The target is an AMP-binding enzyme from Gammaproteobacteria, possibly a single domain of it.

Target sequence: KIRGFRIELGEIEEQLATCKGVSDAVVIAREEESGDKRLVAYVTPQSGVTLTPSQLREQLSVRLMESMLPSAFVILDAFPLSANGKLDRKAL

Starting binder sequence: QKIFEFALEIFKNHAKMPGASMEFQDDNKISLSIKRDKDGKRYLLKIGNEEKRYTKEEVIEILRNQ

A model of the two together, with the target as the first chain:
């Protein structure tokens, strides 16, 4: 976790959760070998909804500045759960 | 170059997850996307305007050699 990014990530997660067809959203900052960081948005669709990463980027771009847009969008039918039934962030 | 290394890492972590669909963008343009087929055996890989289905191992090799 990176100071400042955690607060910013929560705002991006809230905006993603507001996007049409989104059930759940998690944003993770990943560090490249160069030391640069990339934001990855993980999203699950609402039941019976087909989402594409481009639809998410388009919807999010209306609400966020270009610099806040994730560089990667990953859509999964469901998030991985730990043995305790909670979101397994390590598996993302 | 870096986008492909990043995409390889993400793909390897999530390739077998049901419904996996992912898109990676560099410089505000869509540069590649990967979508798992319903049968779970092949992946639709789009780089630029070229789009073709590959096995998991083929996708890994393609991304590694970019």
């Amino acid at each position: 976790k990176i100071r400042g990014f955690r607060i910013e990530l929560g705002e991006i997660e809230e905006q993603l959760a507001t996007c049409k067809g989104v059930s759940d959203a998690v944003v993770i900052a990943r560090e490249e070998e160069s030391g640069d960081k990339r934001l990855v948005a993980y999203v699950t669709p609402q039941s019976g909804v087909t989402l594409t990463p481009s639809q998410l980027r388009e919807q999010l771009s209306v609400r966020l500045m270009e610099s806040m847009l994730p560089s990667a969008f990953v859509i999964l039918d469901a998030f991985p759960l730990s043995a305790n039934g909670k979101l397994d962030r390590k598996a993302l | 170059q870096k986008i492909f290394e990043f995409a390889l890492e993400i793909f390897k972590n999530h390739a077998k997850m049901p419904g996996a669909s992912m898109e990676f963008q560099d410089d505000n343009k869509i540069s590649l996307s990967i979508k798992r087929d319903k049968d779970g055996k092949r992946y639709l890989l789009k780089i630029g305007n070229e789009e073709k289905r590959y096995t998991k191992e083929e996708v890994i090799e393609i991304l590694r050699n970019q």

Structures and effects on binding alike are computed, not measured: a model's estimate of the interface lies behind every gain or loss described here, and no experiment does.

The first variant makes the edit Ala20Glu/Gln25Asp in the starting design, which serves as the first working design. It is predicted to weaken binding by a large margin, so neither change is kept. Binder residue 20 sits in the loop before strand 1, where alanine lightly meets the target's Ile75 and Leu76; Glu20 adds a backbone-to-backbone hydrogen bond with Ile75. Residue 25 lies in strand 1. Gln25 hydrogen-bonds to the target's Arg57 and rests against it, whereas Asp25 forms a salt bridge with Arg57 but loses that packing. Binder His14 also loses its contacts with target Tyr42 and Leu92. One possible reason is that a charged glutamate suits the hydrophobic surface near Leu76 poorly, though the pair can't be separated.

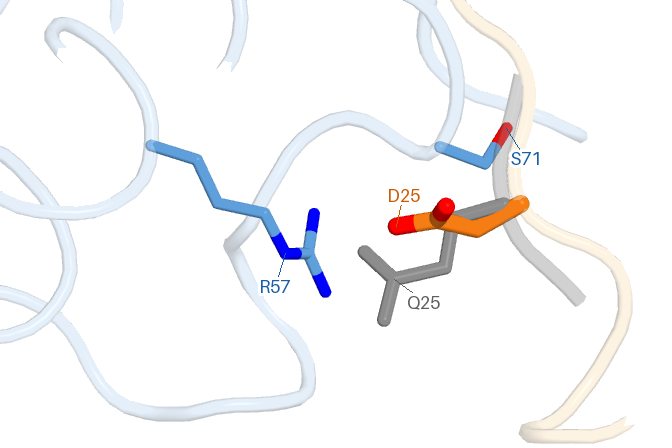
Gln25Asp in close-up, with the old side chain in gray, the new one in orange, and target residues Arg57 and Ser71 in blue. Only one of the repeated predictions is pictured each time, with dashes for its possible hydrogen bonds; only those that persist from model to model count as bonds in the text.

The next variant is Gln25Arg/Glu50Lys. Predicted affinity rises, and both changes pass into the working design. Residue 50, in strand 4, has no lasting contact with the target in either form. At position 25, the hydrogen bond to target Arg57 disappears and two positive charges now lie near each other, yet Arg25 still rests against Arg57 and keeps its backbone pairing with Ser71. Perhaps a long side chain that can lie along Arg57 matters more here than opposite charge; the shorter Asp25 lost that packing. The contribution of Lys50 remains unknown.

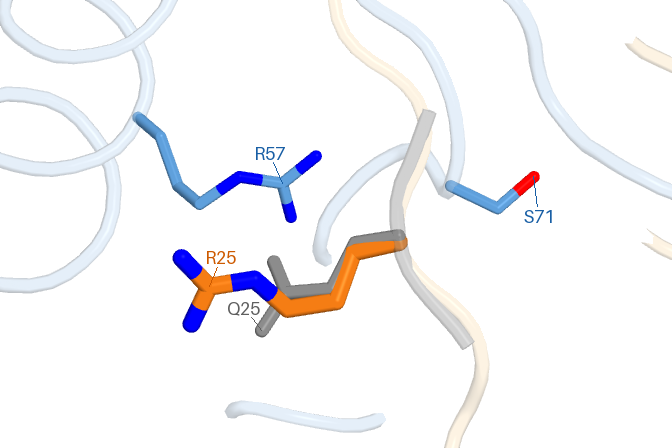
Gln25Arg beside target residues Arg57 and Ser71.

Ala20Glu/Ser21Pro comes next, at neighboring positions where the loop runs into strand 1. The calculation strongly disfavors it, and the working design stays as it was. Glu20 again gains a backbone hydrogen bond with target Ile75. Ser21 touches the target's Pro53 and pairs with Ile75 through its backbone; Pro21 keeps both contacts and adds packing against Ile75. Elsewhere, binder Asp26 gains a salt bridge with target Arg38, but binder Glu23 loses the one it had with Arg57. That lost charge pairing may contribute to the decline, although neither edit is tested alone.

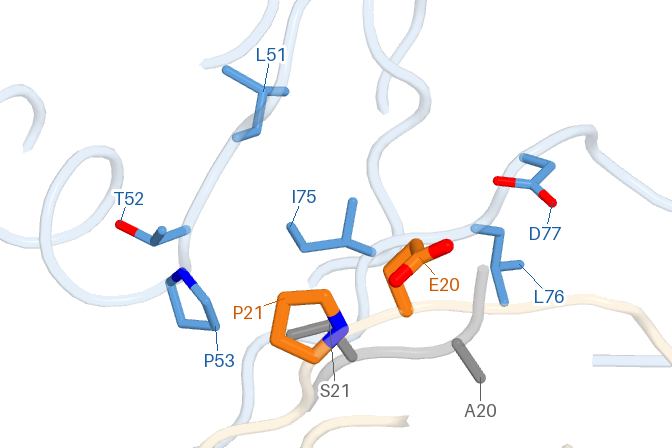
Ala20Glu and Ser21Pro, shown with target residues Leu51, Thr52, Pro53, Ile75, Leu76 and Asp77.

In the variant Pro18Ser/Ala20Pro, both edits fall in the loop between helix 1 and strand 1. Binding is predicted to weaken, and the edits are dropped. Pro18 contacts the target's Asp77 and shares a backbone hydrogen bond with it. Ser18 preserves both and adds a side-chain hydrogen bond to Asp77. Pro20, like the alanine before it, only lightly meets Ile75 and Leu76. On paper nothing is lost, so the contacts do not explain the result.

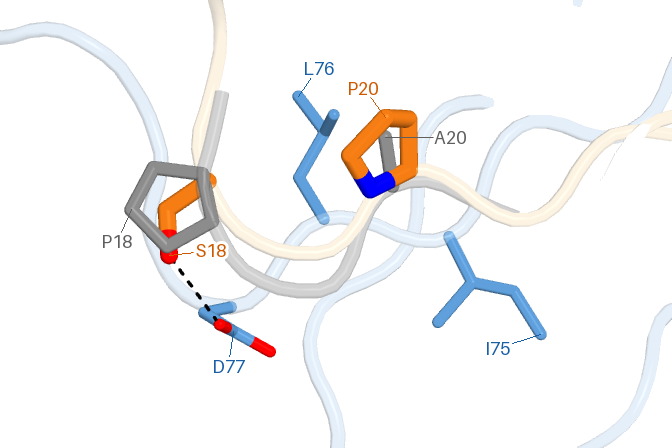
Pro18Ser and Ala20Pro near target residues Ile75, Leu76 and Asp77.

Ile3Glu/Met22Leu pairs a helix 1 edit with one in strand 1. It is predicted to impair binding severely, and the working design is unchanged. Ile3 has only a faint contact with target Arg38, while Glu3 forms a salt bridge with it. Met22 and Leu22 both sit against target Val74. The losses appear elsewhere: binder His14 gives up its hydrogen bond to Tyr42, and Glu23 its salt bridge with Arg57. Those losses may outweigh the new salt bridge, but which edit causes them is unclear.

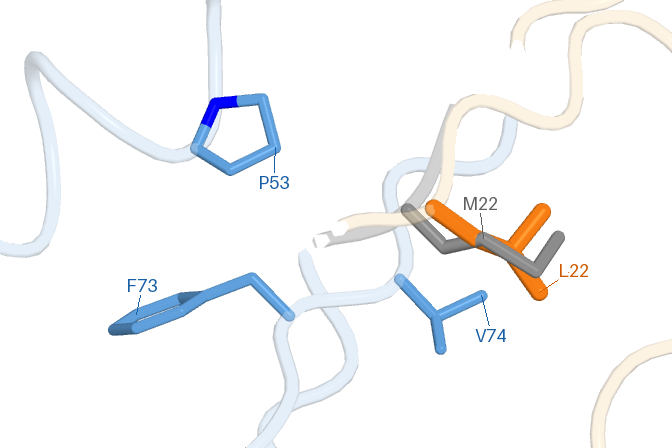
Met22Leu with target residues Pro53, Phe73 and Val74.

The variant Lys2Arg/Met17Tyr changes the binder's first loop and the loop after helix 1. Predicted affinity is essentially unchanged, and the edits are not carried forward. Lys2 loosely approaches the target's Glu32, Ser34, Asp36 and Arg38; Arg2 settles into a hydrogen bond with Ser34 and a salt bridge with Asp36. Met17 rests on Leu76, and Tyr17 reaches Pro80 as well. Asp26 gains a salt bridge with target Arg38, while His14 loses its hydrogen bond to Tyr42. The gains may be offset by that loss, or may simply count for little.

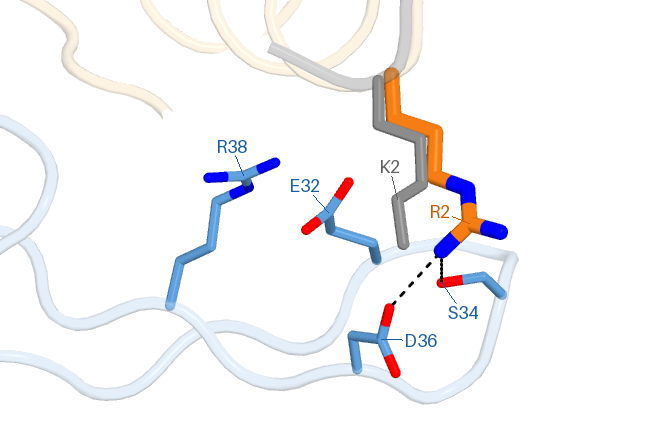
Lys2Arg among target residues Glu32, Ser34, Asp36 and Arg38.

Ala20Phe/Lys56Arg is another variant touching the loop before strand 1, this time with a helix 2 edit. It is predicted to strengthen binding, and both changes join the working design. Residue 56 makes no lasting contact with the target before or after. Phe20, by contrast, replaces alanine's faint touch with packing against target Val74 and Leu76. Ile10 now also meets Val40, Phe24 meets Arg38, and the Glu23 side chain hydrogen-bonds to the backbone of Ser54. A large hydrophobic side chain probably suits this greasy patch, which would make Phe20 the likelier contributor, though the pair is not split.

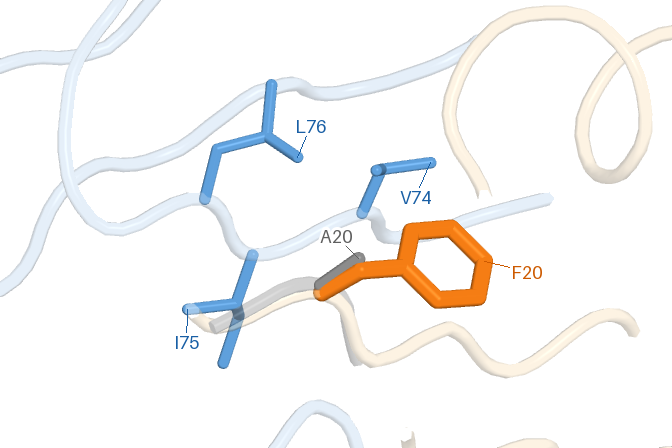
Ala20Phe against target residues Val74, Ile75 and Leu76.

With Phe6Leu/Met17Val, two hydrophobic residues give way to smaller ones. The calculation finds next to no difference, and the working design keeps Phe6 and Met17. From helix 1, Phe6 covers the target's Arg30, Glu32, Arg38 and Val40; Leu6 holds only Arg30 and Arg38. Residue 17 stays on Leu76 in either form. Binder Glu9 gains a salt bridge with Arg30, Ile10 reaches Val74 and His14 reaches Leu76, while His14 loses its hydrogen bond to Tyr42. The preserved hydrophobic character may explain why the changes are tolerated together.

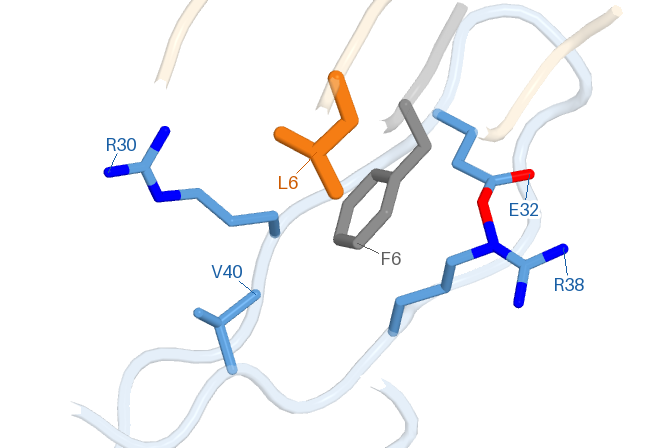
Phe6Leu with target residues Arg30, Glu32, Arg38 and Val40.

Glu5Arg/Phe24Val combines a charge reversal in helix 1 with a smaller side chain in strand 1. Binding is predicted to stay about level, and neither edit is retained. Glu5 lies near the target's Glu33, a meeting of like charges, and Arg5 turns this into a salt bridge. Phe24 contacts Arg38, Ser71 and Ala72, whereas Val24 keeps only Ala72. Ser21 also loses its packing on Pro53, and Glu23 its hydrogen bond to the Ser54 backbone. The improved charge pairing may be balanced by the lost contacts.

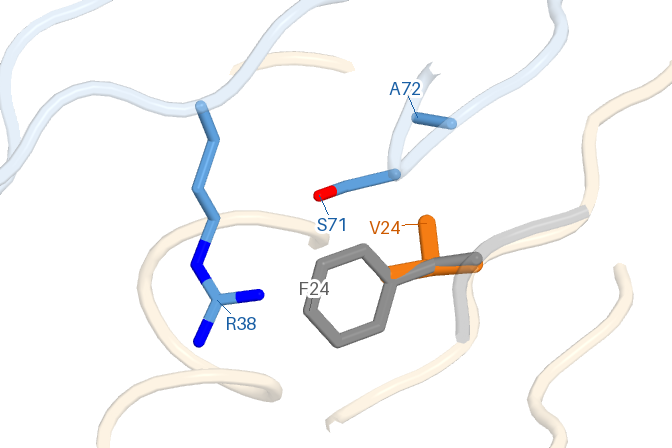
Phe24Val beside target residues Arg38, Ser71 and Ala72.

The variant Met17Phe/Pro18Lys returns to the loop after helix 1. Predicted affinity falls, and the working design stands. Phe17 rests on target Leu76 much as Met17 does. Lys18 still lies against Asp77 but gives up the backbone hydrogen bond that Pro18 makes there, and despite its positive charge no salt bridge with Asp77 appears. His14 loses its hydrogen bond to Tyr42 too. The missing backbone bond is a plausible part of the cost, but the two edits come together.

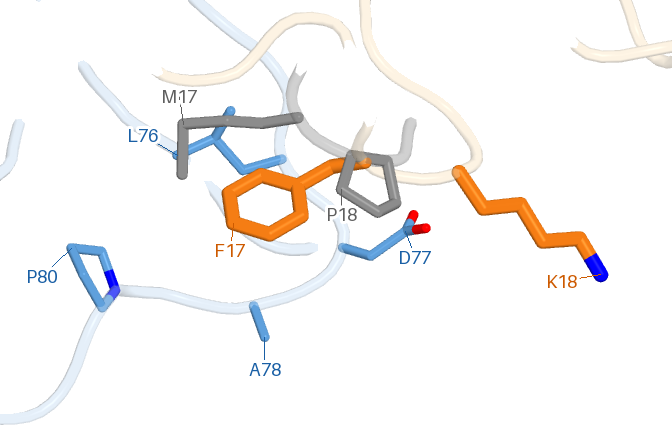
Met17Phe and Pro18Lys near target residues Leu76, Asp77, Ala78 and Pro80.

His14Val/Arg25Gln alters helix 1 and restores the starting residue at position 25. The calculation calls it roughly even, and the working design keeps His14 and Arg25. His14 hydrogen-bonds to target Tyr42 and rests against Tyr42 and Leu92. Val14 leaves Tyr42 and sits on Leu76 and Leu92 instead, while neighboring Asn13 also comes to rest on Leu92. Gln25 regains its hydrogen bond to Arg57 and keeps the packing and the backbone pairing with Ser71. The new hydrophobic contacts may make up for losing Tyr42, though an effect from Gln25 could be hidden in the total.

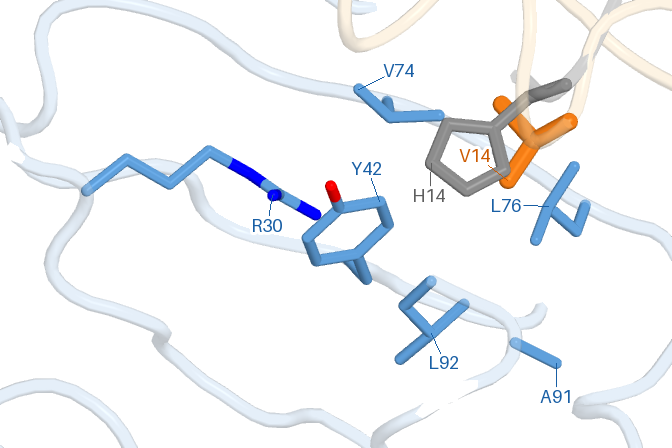
His14Val with target residues Arg30, Tyr42, Val74, Leu76, Ala91 and Leu92.

Phe6His/Met22Arg places polar side chains at two hydrophobic positions, one in helix 1 and one in strand 1. It is predicted to weaken binding greatly, and neither edit is kept. In the working design, Phe6 covers Arg30, Glu32, Arg38 and Val40 of the target, and Met22 rests on Val74. For this variant the model cannot place the binder reliably, so no new contacts can be read. The loss of hydrophobic character at the interface is a reasonable suspect, without saying which position matters more.

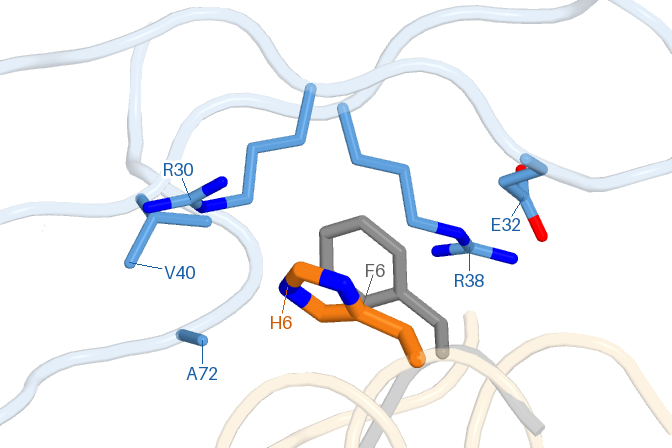
Phe6His, with the variant laid onto the earlier design's pose, and target residues Arg30, Glu32, Arg38, Val40 and Ala72.

The variant Lys2Arg/His14Asn brings Arg2 back, now beside a new helix 1 residue. It is favored by the calculation, and both edits enter the working design. Lys2 has only faint contact with target Glu32 and Ser34, and Arg2 has no lasting one. His14 gives up its hydrogen bond to Tyr42 and its packing on Tyr42 and Leu92; the smaller Asn14 makes only light contact with Tyr42, Val74, Leu76, Ala91 and Leu92. Glu23 also loses its hydrogen bond to the Ser54 backbone. The contacts thin out while the prediction improves, so they do not explain this gain.

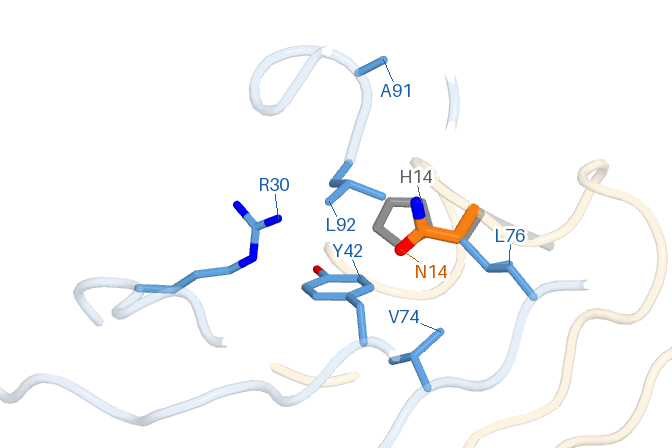
His14Asn among target residues Arg30, Tyr42, Val74, Leu76, Ala91 and Leu92.

Asn13Trp/Ser21Tyr introduces two large aromatic residues. Predicted affinity barely moves, and the edits are left out. Asn13, in helix 1, has light contact with target Ala91 and Leu92. The Trp13 side chain hydrogen-bonds to the backbone of both and packs against Leu92. In strand 1, Tyr21 keeps the backbone bond with Ile75 and the contact with Pro53, and adds Thr52. Asn14 gains a hydrogen bond and packing with Tyr42. So many added contacts with no predicted benefit are not explained by the interface itself.

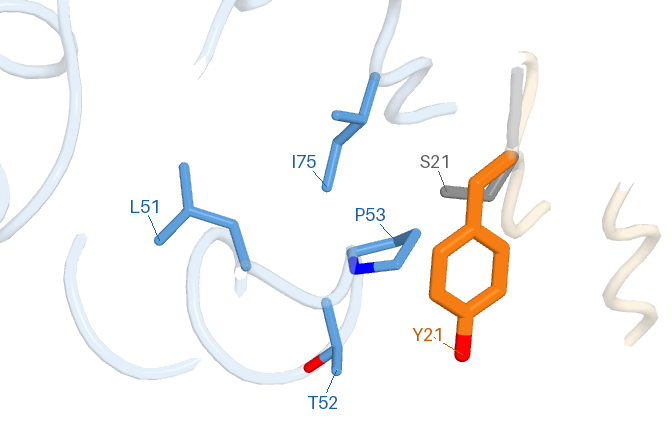
Ser21Tyr with target residues Leu51, Thr52, Pro53 and Ile75.

With Gly19Arg/Glu23Ala, a positive charge enters the loop and a negative one leaves strand 1. Binding is predicted to weaken sharply, and the working design is retained. Arg19 forms a salt bridge with target Asp77 and a hydrogen bond to it through its own backbone, while Pro18 loses its backbone bond there. Ala23 keeps the contact with Pro53 and the backbone pairing with Phe73, but its salt bridge with Arg57 is gone. Phe6 shifts from Val40 toward Glu31 and Glu32, and Glu9 gains a salt bridge with Arg30. Losing the negative partner for Arg57 is a likely cost, though Gly19Arg may share the blame.

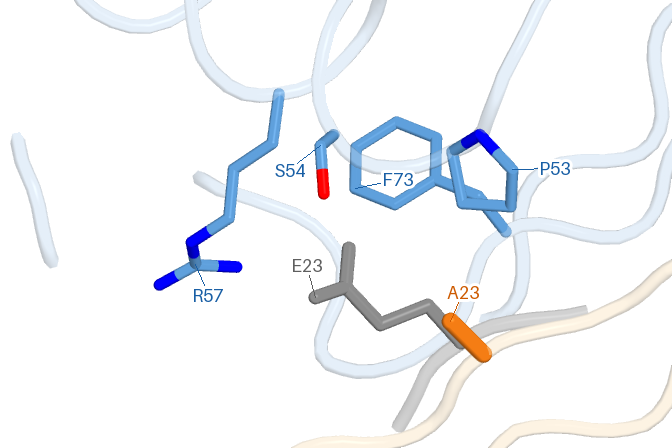
Glu23Ala beside target residues Pro53, Ser54, Arg57 and Phe73.

Pro18Phe/Glu23Arg enlarges the loop residue and reverses the charge at position 23. The calculation strongly disfavors the variant, and nothing is carried forward. Here the binder settles on a different part of the target. Phe18 packs against target Ala29 and Lys37 and shares a backbone hydrogen bond with Ala29. Arg23 abandons Pro53, Arg57 and Phe73, instead making a salt bridge with Glu13 and a backbone bond with Ala25. A positive side chain cannot form the old salt bridge with Arg57, which may help dislodge the binder; Phe18 could do so as well.

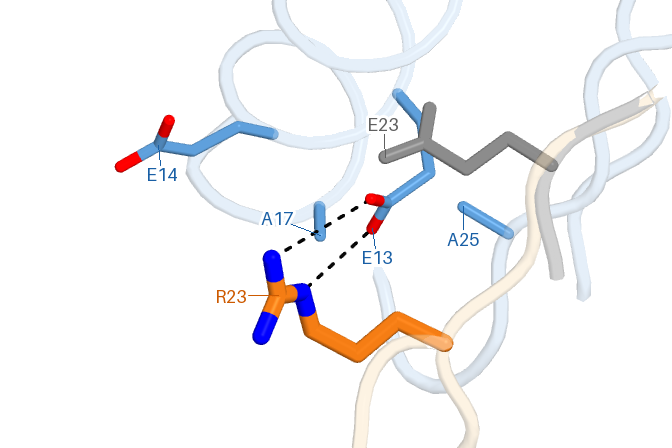
Glu23Arg, with the old binder laid onto the new pose, and target residues Glu13, Glu14, Ala17 and Ala25.

Ile10Met/Glu23Asn makes gentler substitutions in helix 1 and strand 1. Even so, predicted affinity falls by a large margin, and both edits are discarded. Met10 rests on target Val40, as Ile10 does. Asn23 keeps the packing on Pro53 and the backbone pairing with Phe73, but meets Arg57 through a hydrogen bond in place of a salt bridge. A neutral side chain probably answers Arg57's positive charge less well, although a cost from Met10 cannot be excluded.

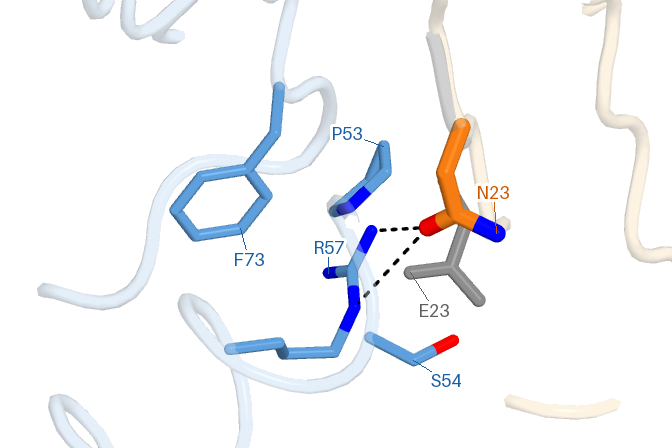
Glu23Asn with target residues Pro53, Ser54, Arg57 and Phe73.

The variant Ile10Ala/Phe24Arg trims one hydrophobic residue and replaces another with a charged one. It is predicted to impair binding badly, and the working design is unaltered. Ala10 loses Val40 and only lightly meets Tyr42. Phe24 rests on target Arg38 and Ser71; Arg24 contacts Arg38 and Ala72, placing like charges together. Asn13 gains a side-chain hydrogen bond to the Leu92 backbone, Asn14 reaches Leu76 and Met17 reaches Ala78, but Glu23 loses its salt bridge with Arg57. Reduced hydrophobic contact and the added positive charge are both plausible causes.

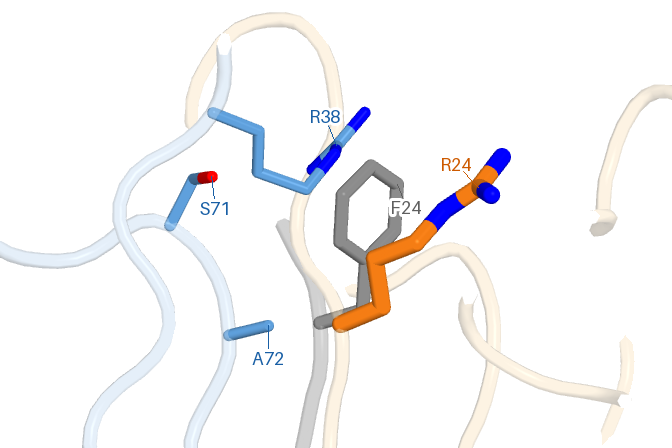
Phe24Arg near target residues Arg38, Ser71 and Ala72.

Ile10Lys/Asn13Asp puts two charged residues into helix 1. Binding is predicted to weaken substantially, and Ile10 and Asn13 remain. Lys10 exchanges the hydrophobic contact with target Val40 for hydrogen bonds from its side chain to Tyr42 and to the backbone of Leu92, but it also lies near the like-charged Arg30. Asp13 still only lightly meets Ala91 and Leu92. Glu9 gains a salt bridge with Arg30 and Glu23 a hydrogen bond to Ser54, while Phe24 loses Ser71. The new polar contacts may not repay the lost hydrophobic one, with Asp13's share unknown.

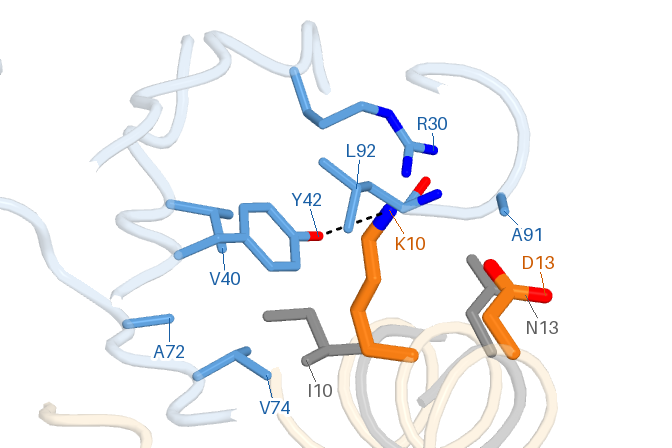
Ile10Lys and Asn13Asp with target residues Arg30, Val40, Tyr42, Ala72, Val74, Ala91 and Leu92.

The overall best is the working design that took in Lys2Arg/His14Asn. It also carries Gln25Arg, Glu50Lys, Ala20Phe and Lys56Arg, and its predicted binding is far stronger than that of the starting design.

Final binder sequence: QRIFEFALEIFKNNAKMPGFSMEFRDDNKISLSIKRDKDGKRYLLKIGNKEKRYTREEVIEILRNQ

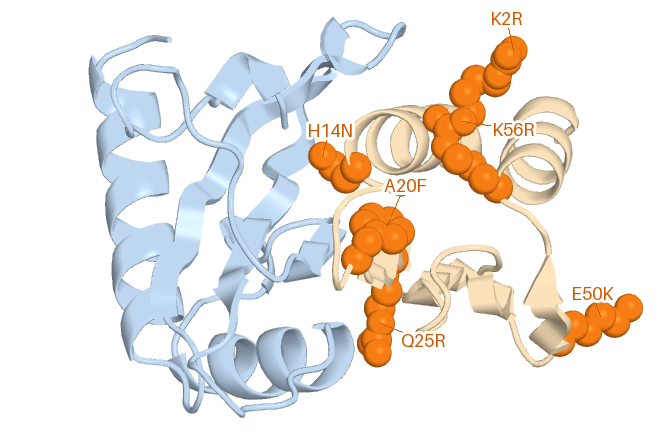
The whole final complex, with the target in pale blue, the binder in pale orange, and the side chains that differ from the start as orange spheres.

For this target, the predictions favor a binder whose strand 1 pairs, backbone to backbone, with the target strand at Ser71, Phe73 and Ile75, while helix 1 covers Arg30, Arg38 and Val40. Position 23 stands out: glutamate forms a salt bridge with Arg57, and alanine, arginine and asparagine all come with large predicted losses, though each arrived with a second edit. Position 10 seems to need isoleucine against Val40, since methionine, alanine and lysine fare just as badly, again always in company.

Position 20 favors a large hydrophobic side chain against Val74 and Leu76; variants with glutamate or proline there fare worse. Positions 6 and 22 are best kept hydrophobic, though even leucine at 22 appears in a poor variant. Position 24 may tolerate valine, but arginine beside Arg38 is a risk. At position 25, a long side chain that can rest on Arg57 looks preferable to a short acidic one. Proline at 18 is the safest choice, as every variant that replaces it is predicted to bind less well.

Position 17 has more latitude, with tyrosine and valine appearing in variants that hold level. Position 14 does not need histidine's contacts with Tyr42, although why asparagine accompanies a gain remains open. The broader caution is that a new salt bridge or hydrogen bond is no guarantee of a better prediction: several variants gain one and still fall well behind, often while giving up hydrophobic contact or the Glu23 pairing with Arg57.